# Side-chain changes in a minibinder against a tetratricopeptide repeat protein

The surface covered by the binder lay near the amino terminus of a tetratricopeptide (TPR) repeat protein from Betaproteobacteria. It consisted of helices and adjoining loops, with nonpolar and charged side chains interspersed. The binder was a helical miniprotein of 84 residues. All structures and shifts in binding described here were computed, and none was confirmed by measurement.

Target sequence: MKEKTLEEMLNVEELLHLALEASGRERYDLSIGYLKQAYAKACEEPDDVSMRPEIPFLLGAQYAQIKMFDDAKRWMREAVALNPQFDIAVFQLGLLEVLSGEQQAGEVTWAGLDYLPVEHALRSFRDGLLALSYERYGEAIEHLRQGLVTGLDNAPLLAEMQRILSNVEAQQATQPSDAEATPDGVSPESGAEAHILLTAYRT

Starting binder: MSESEVLSEIFEILRLVFYILRKNGDFEKAEKLVEKYRKYFPPEDQELFDRTYNIFKEIYERNKKDGSGFSFFDIAKLLKILAR

A model of the two together, with the target as the first chain:
Amino acid sequence: MKEKTLEEMLNVEELLHLALEASGRERYDLSIGYLKQAYAKACEEPDDVSMRPEIPFLLGAQYAQIKMFDDAKRWMREAVALNPQFDIAVFQLGLLEVLSGEQQAGEVTWAGLDYLPVEHALRSFRDGLLALSYERYGEAIEHLRQGLVTGLDNAPLLAEMQRILSNVEAQQATQPSDAEATPDGVSPESGAEAHILLTAYRT
Amino acid sequence: MSESEVLSEIFEILRLVFYILRKNGDFEKAEKLVEKYRKYFPPEDQELFDRTYNIFKEIYERNKKDGSGFSFFDIAKLLKILAR
């Protein structure tokens, strides 16, 4: 009988579990390695042509954690291409696109959430983050609050949206300056906007 | 294969096993994985596998009972000392 390496014996499900275990230890380098092995094994199964969109989604998530945003977008795009109704992947891809300056691409991607019920938390969070990207802080706060009231079964996402909401609220409290007092020539492309969005995404 | 490489592979399998236990509480699935991967190791290394597995199992049961918060990293550090 031909001797197998450990890599050859681990199946896709086992590799996914190892990837999640490694990510929980913040070993994103190991997690990516396991996910790439899982991806390669899934591609080798021609009779099961259904590629699991979860594998490229998880790859995209790991790359985002280590701030390799071009790689993160590339993998998230594959996840969305495999299943355009993979709502969390659509949400994450749109966010990555907006945060990296691809505003129009992000808005097109996020339109893919419109099949969800109007009050769905992901739609509320999208609308809040769009408002934030346009420096409409009052609208952003309202939408983010609504999404948190509605909720969804994704505790890490809820925690991130709560943190973004708290940051925006804190900034408004220390600078209650009239955002409506702009149009006095202040450019909206300031580094403050980029800083807020990057801080919100990084955690 | 060096002893360091064998131990690394043992830890990899036990991380898989105990991740499944923490996530699902599924002892039957965990035992099937242990049986499957124990046989992967040559007979001379299976005693090291069994000893390491029993230590991981003892620590898992203590953490479940006490809620102590010990991580597998803390356990792995201790096992390096015990393995010598």

Each mutant was built from, and compared with, the best design found up to that point, called the working design. All changes were made in the binder.

## 1. Position 15

The first mutant changed arginine 15 to histidine. In the binder's first helix, Arg15 had rested against target Glu21 and Arg25, close to the like charge of the latter. In the prediction, this looked like a step backward. His15 kept both neighbours and hydrogen-bonded to target Glu21, so the contacts offered no clear explanation.

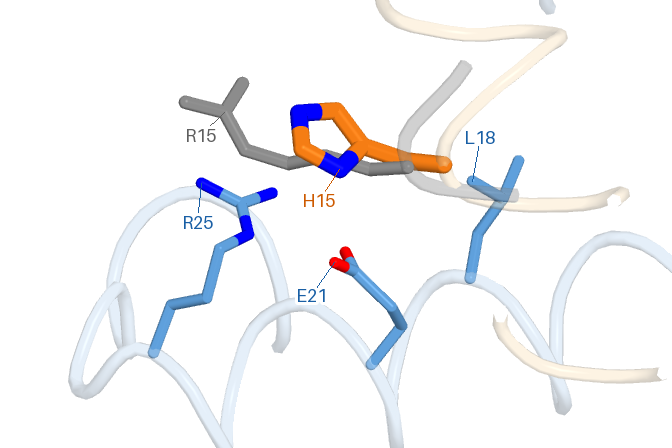
Arginine 15 to histidine near target Leu18, Glu21 and Arg25, with the old side chain gray, the new one orange and target residues blue. Here and below, any dashes link polar atoms that lie close in one sampled model; the text follows the consensus of the predictions, so the two can differ.

## 2. Position 12

Glutamate 12, in the same helix, was changed to isoleucine. It had lain against target Leu18 and Tyr34, hydrogen-bonding to the tyrosine. Modelling placed the mutant far above the working design, which it replaced. Ile12 gave up the hydrogen bond and settled against target Leu6 and Leu18. A branched hydrocarbon probably suited these leucines better than a carboxylate, which is costly to withdraw from water.

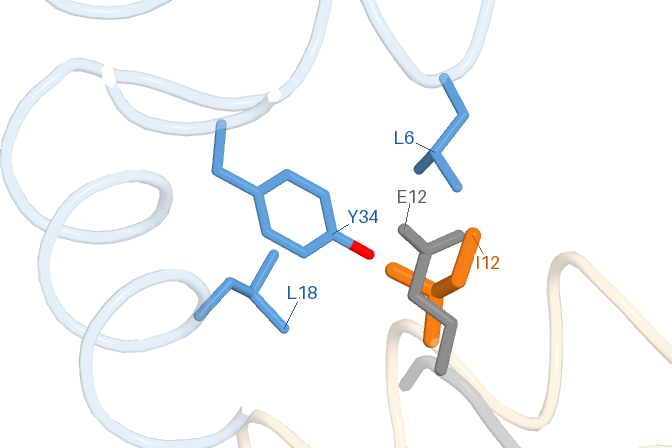
Glutamate 12 to isoleucine, with target Leu6, Leu18 and Tyr34.

## 3. Positions 13, 15 and 19

This mutant changed isoleucine 13 to valine, arginine 15 to glutamate and tyrosine 19 to arginine. Ile13 had touched target Leu6, Arg15 had by now formed a salt bridge with target Glu21, and Tyr19 had covered target His17, Leu20 and Glu21. The net prediction was much poorer binding. No reliable binding arrangement emerged. An acid facing target Glu21 and the loss of the aromatic ring were both plausible causes.

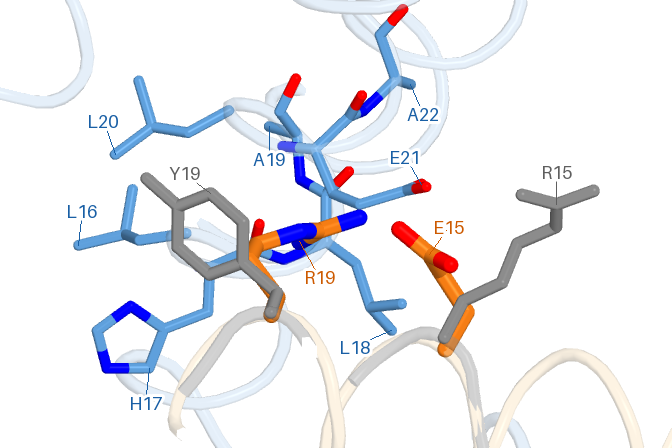
Arginine 15 to glutamate and tyrosine 19 to arginine, laid onto the earlier pose beside target His17, Leu20 and Glu21.

## 4. Position 12

Isoleucine 12, which lay against target Leu6 and Leu18, was changed to histidine. The mutant was predicted to be a far weaker binder than the working design. It could not be placed on the target with confidence, suggesting that a polar ring, like the original acid, fitted the leucine patch poorly.

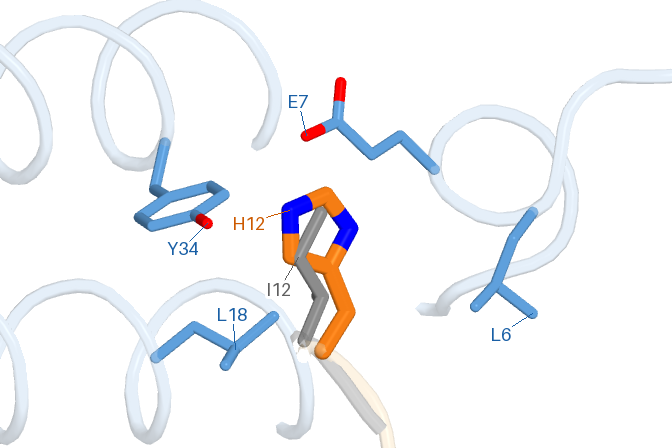
Isoleucine 12 to histidine, with target Leu6, Leu18 and Tyr34.

## 5. Positions 16, 20 and 36

The changes were leucine 16 to lysine, isoleucine 20 to tyrosine and lysine 36 to arginine. Leu16 had contacted target Glu14, His17 and Leu18, and Ile20 had met target His17. Lys36, in the second helix, had formed a salt bridge with target Glu14. The computed result looked like a large step backward. The pose became uncertain. Burying a charge at position 16 may have contributed, although no change was isolated.

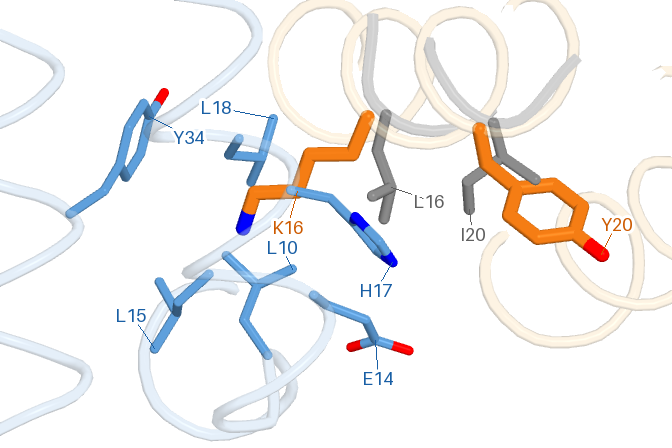
Leucine 16 to lysine and isoleucine 20 to tyrosine, laid onto the earlier pose near target Glu14, His17 and Leu18.

## 6. Positions 24, 71 and 76

This mutant changed asparagine 24 to leucine in the first helix, serine 71 to aspartate in a loop and alanine 76 to aspartate in the fourth helix. None of the old residues had been in stable contact with the target. The calculation placed the mutant above the working design, and all three changes were carried forward. Leu24 grazed target His17, while neither aspartate made a lasting contact. The leucine may have extended the nonpolar face, but credit could not be assigned.

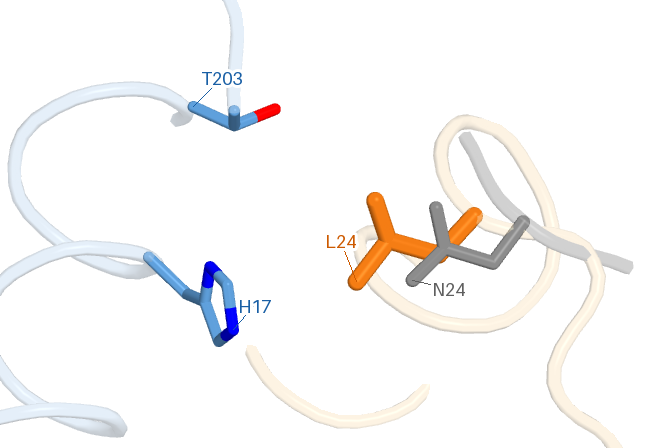
Asparagine 24 to leucine, with target His17 and Thr203.

## 7. Positions 13, 42 and 73

Isoleucine 13 to valine was combined with proline 42 to lysine and phenylalanine 73 to aspartate. Ile13 had touched target Leu6, and the loop residue Pro42 had touched target Lys2, whereas Phe73 had no regular partner. On balance, predicted binding was about the same, and the changes were not kept. In a shifted pose, Val13 still met target Leu6, Lys42 lost contact and Asp73 brushed target Arg25. Valine thus seemed an unlikely sole cause of the third mutant's decline.

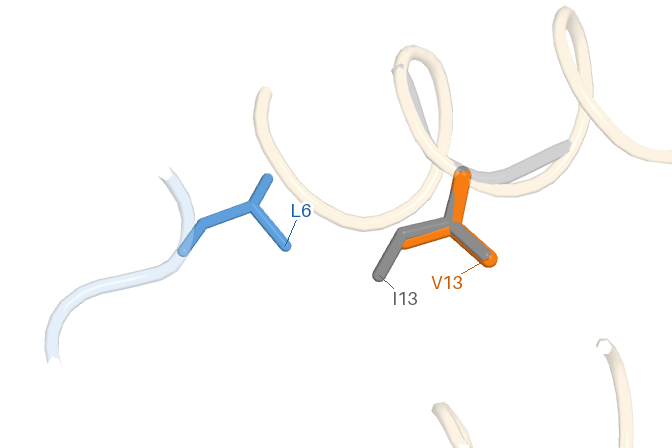
Isoleucine 13 to valine, with target Leu6.

## 8. Position 1

Methionine 1, which had only skimmed target Lys2, was changed to serine. The mutant's modelled binding was essentially no different from that of the working design. The pose shifted and Ser1 held no contact, suggesting that the terminal methionine had contributed little.

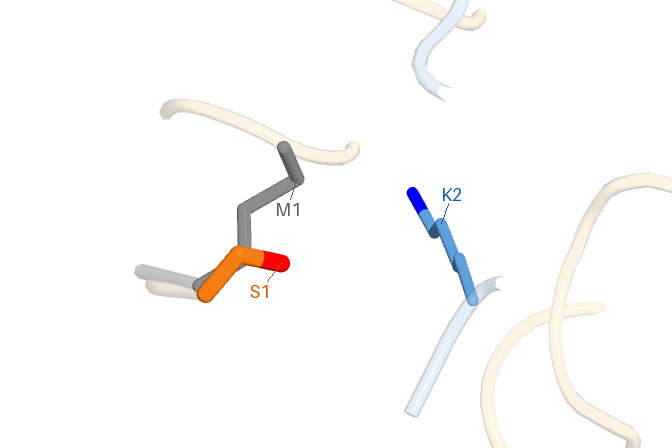
Methionine 1 to serine, with target Lys2.

## 9. Position 33

Leucine 33, which rested on target Glu14 from the second helix, was changed to isoleucine. In the model, the exchange looked neutral, and leucine was retained. Ile33 scarcely reached target Glu14, while binder Leu24 sat more firmly on target His17. These small differences may have cancelled.

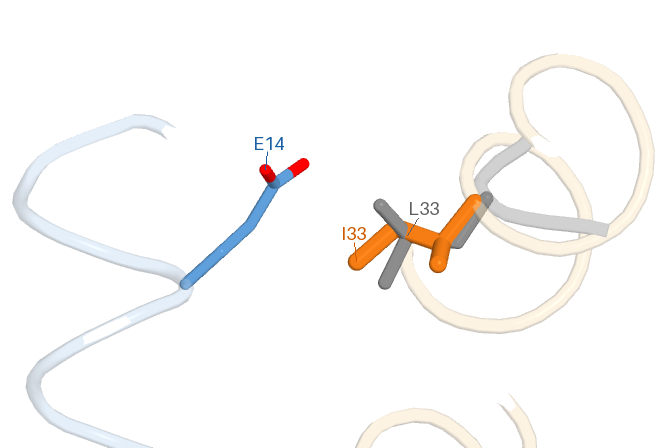
Leucine 33 to isoleucine, with target Glu14.

## 10. Positions 8, 15 and 74

The changes were serine 8 to aspartate, arginine 15 to histidine and aspartate 74 to leucine. Of the old residues, only Arg15 had engaged the target, touching Arg25 and pairing with Glu21. The prediction placed this mutant below the working design. Asp8 and Leu74 found no partners, His15 replaced the salt bridge with a hydrogen bond, and binder Leu16 lost contact with target His17. Since histidine had also fared worse alone, it was the likeliest cause.

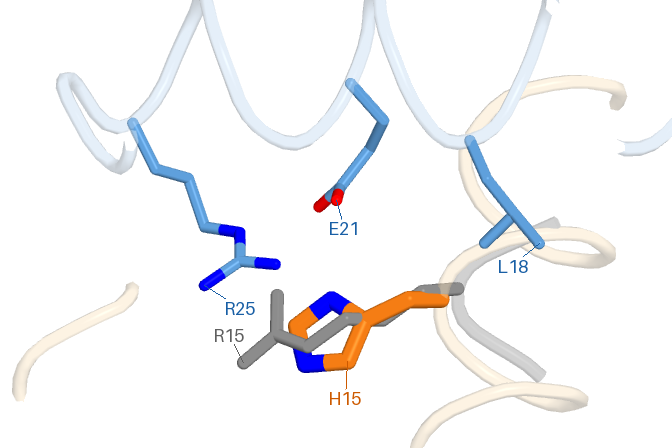
Arginine 15 to histidine, with target Leu18, Glu21 and Arg25.

## 11. Positions 9, 37 and 40

This mutant changed glutamate 9 to phenylalanine, tyrosine 37 to leucine and tyrosine 40 to leucine. Glu9 had paired with target Lys2 and touched Leu6. Tyr37 had contacted target Leu6, Met9, Leu10 and Glu14, hydrogen-bonding to Glu14 and the Met9 backbone. Tyr40 had covered target Lys2, Thr5, Leu6 and Met9, hydrogen-bonding to the Leu6 backbone. Overall, much poorer binding was predicted. No dependable pose remained, perhaps because the new side chains could reproduce none of those polar interactions.

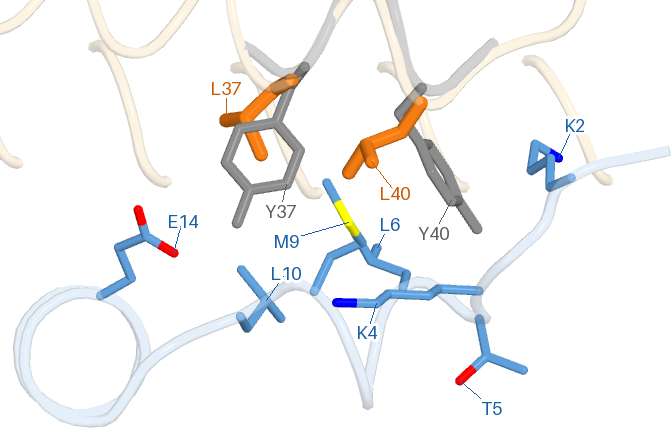
Tyrosines 37 and 40 to leucine, laid onto the earlier pose near target Leu6, Met9 and Glu14.

## 12. Position 36

Lysine 36, a salt-bridge partner of target Glu14, was changed to asparagine. This mutant was expected to bind far more weakly than the working design. The binder adopted a different pose, with Asn36 against target Met9. The lysine's charge and reach had probably helped to orient the second helix.

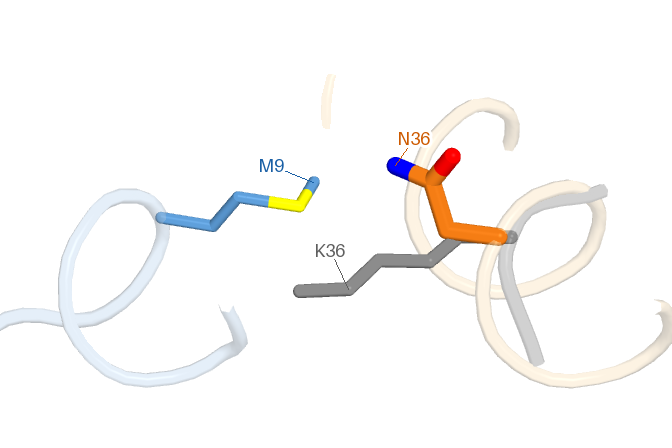
Lysine 36 to asparagine, with the old binder laid onto the new pose near target Met9.

## 13. Positions 19, 24 and 41

The changes were tyrosine 19 to methionine, leucine 24 to tyrosine and phenylalanine 41 to tyrosine. Tyr19 had covered target His17, Leu20 and Glu21, Leu24 had grazed target His17, and Phe41 had lacked a consistent contact. The modelled outcome looked like a major setback. Met19 missed target Leu20 and Tyr24 made no stable contact, although binder Tyr41 and Tyr40 reached target Lys2 and Lys4, respectively. Binder Lys29 lost its salt bridge to target Glu13, and binder Leu33 and Tyr37 parted from target Glu14 and Leu6. The combination appeared to loosen both helices.

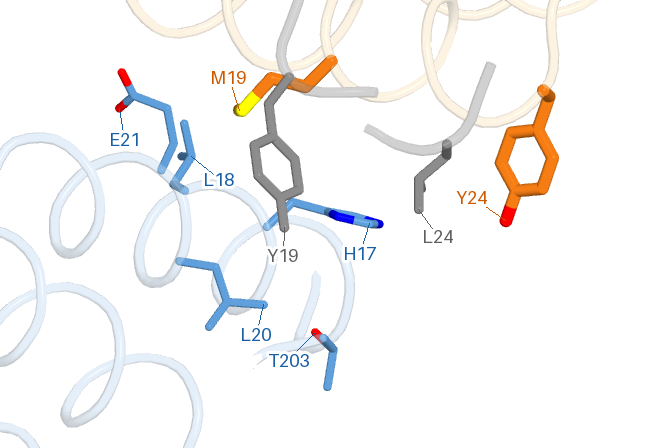
Tyrosine 19 to methionine and leucine 24 to tyrosine, with target His17, Leu20 and Glu21.

## 14. Positions 12, 24 and 76

Three starting residues were restored: isoleucine 12 to glutamate, leucine 24 to asparagine and aspartate 76 to alanine. Ile12 had met target Leu6 and Leu18, Leu24 had brushed target His17, and Asp76 had no steady partner. Computation placed the mutant far below the working design. Glu12 touched both leucines and regained its hydrogen bond to target Tyr34, while Asn24 and Ala76 held no contacts. Together with the second mutant, this suggested that nonpolar character at position 12 mattered more than the hydrogen bond.

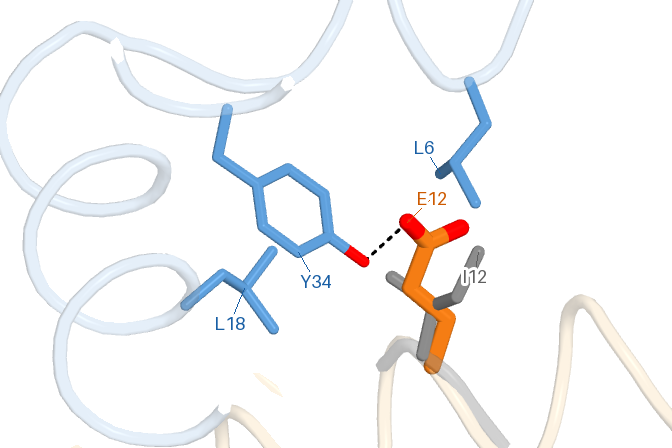
Isoleucine 12 to glutamate, with target Leu6, Leu18 and Tyr34.

## 15. Position 24

Leucine 24, in light contact with target His17, was changed to threonine. The upshot was poorer predicted binding. Thr24 did not maintain the contact, and neither had asparagine or tyrosine. Leucine's shape and nonpolar character seemed useful here, although its tendency to stabilize a helix might also have mattered.

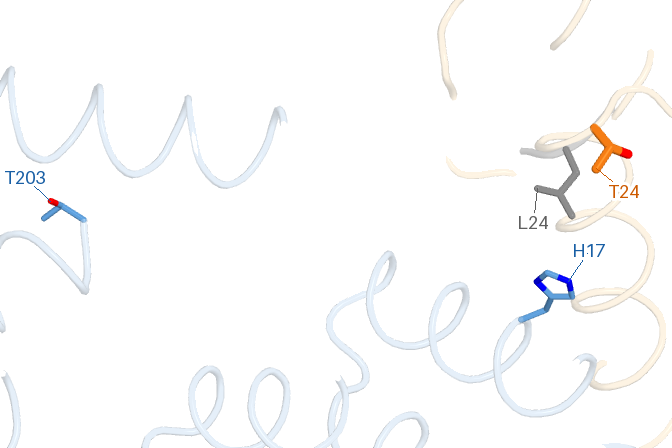
Leucine 24 to threonine, with target His17 and Thr203.

## 16. Position 81

Isoleucine 81, a fourth-helix residue with no persistent target contact, was changed to glutamate. The mutant was predicted to bind about as well as the working design and was not adopted. Glu81 likewise stayed clear of the target, which probably explained the tolerance.

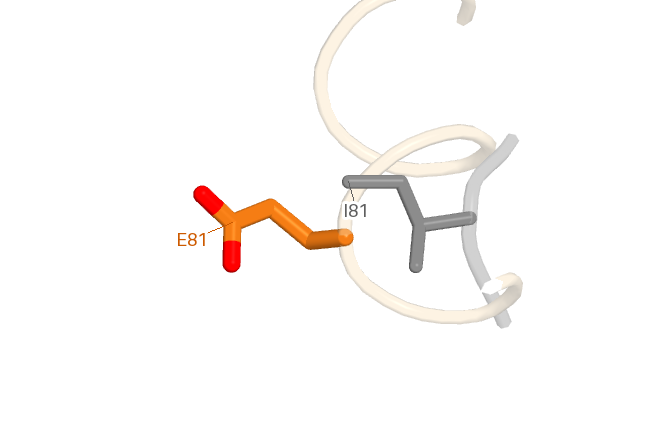
Isoleucine 81 to glutamate, with the old binder laid onto the new pose and no target residue near enough to draw.

## 17. Position 77

Lysine 77, also in the fourth helix and without a target partner, was changed to glutamate. The computed effect looked negligible, and lysine was kept. Glu77 formed no lasting contact, so the charge reversal presumably lay too far from the interface to matter.

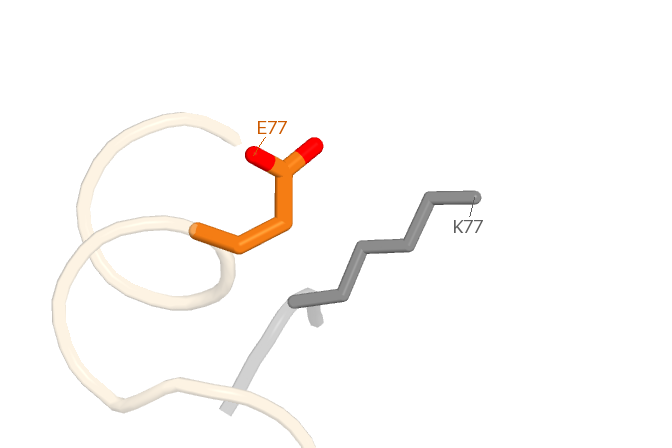
Lysine 77 to glutamate, with the old binder laid onto the new pose and no target residue in range.

## 18. Position 36

Lysine 36, still paired with target Glu14, was changed to tyrosine. Modelling placed the mutant far below the working design. The binder took up another pose, with Tyr36 against target Leu6 and Met9. Both a small and a large neutral residue had now displaced the binder, which pointed to loss of the salt bridge as the cause.

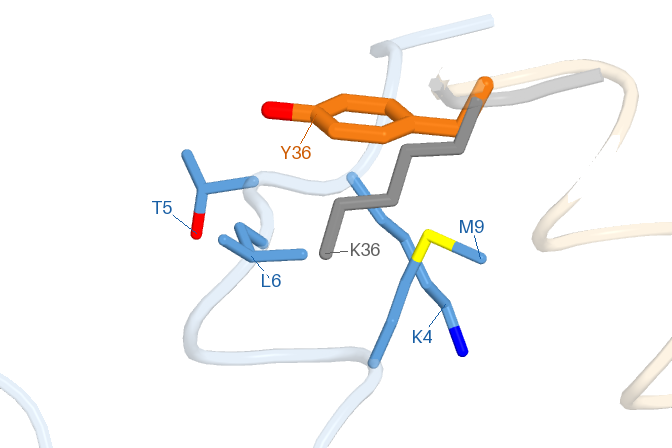
Lysine 36 to tyrosine, with the old binder laid onto the new pose near target Leu6 and Met9.

## What the predictions favored

The best design was the sixth mutant, which carried Ile12, Leu24, Asp71 and Asp76. It had a confidently modelled interface and was predicted to bind far better than the starting design.

Final binder: MSESEVLSEIFIILRLVFYILRKLGDFEKAEKLVEKYRKYFPPEDQELFDRTYNIFKEIYERNKKDGSGFDFFDIDKLLKILAR

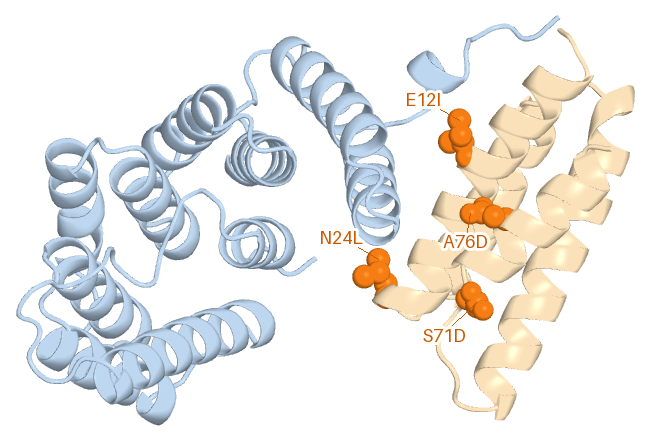
The final complex, with the target pale blue, the binder pale orange and side chains differing from the start as orange spheres.

The predictions favored a nonpolar centre bordered by charge pairs, carried mainly by the binder's first two helices. The clearest preferences were for isoleucine at position 12, against target Leu6 and Leu18, and lysine at position 36, paired with target Glu14. Arginine was preferred at position 15, opposite target Glu21, and leucine at position 24, beside target His17. Binder Leu16, Ile20 and Tyr19 covered the area around target His17, while Tyr37 and Tyr40 combined packing with hydrogen bonds to the target backbone, although these five were changed only in combinations. Binder Glu9 and Lys29 added salt bridges to target Lys2 and Glu13.

Binder positions 1, 77 and 81 tolerated the changes tried, as did position 33 with isoleucine. The predictions argued against polar or charged residues at position 12, neutral residues at 36, histidine at 15, threonine at 24, and combinations that removed the interface tyrosines.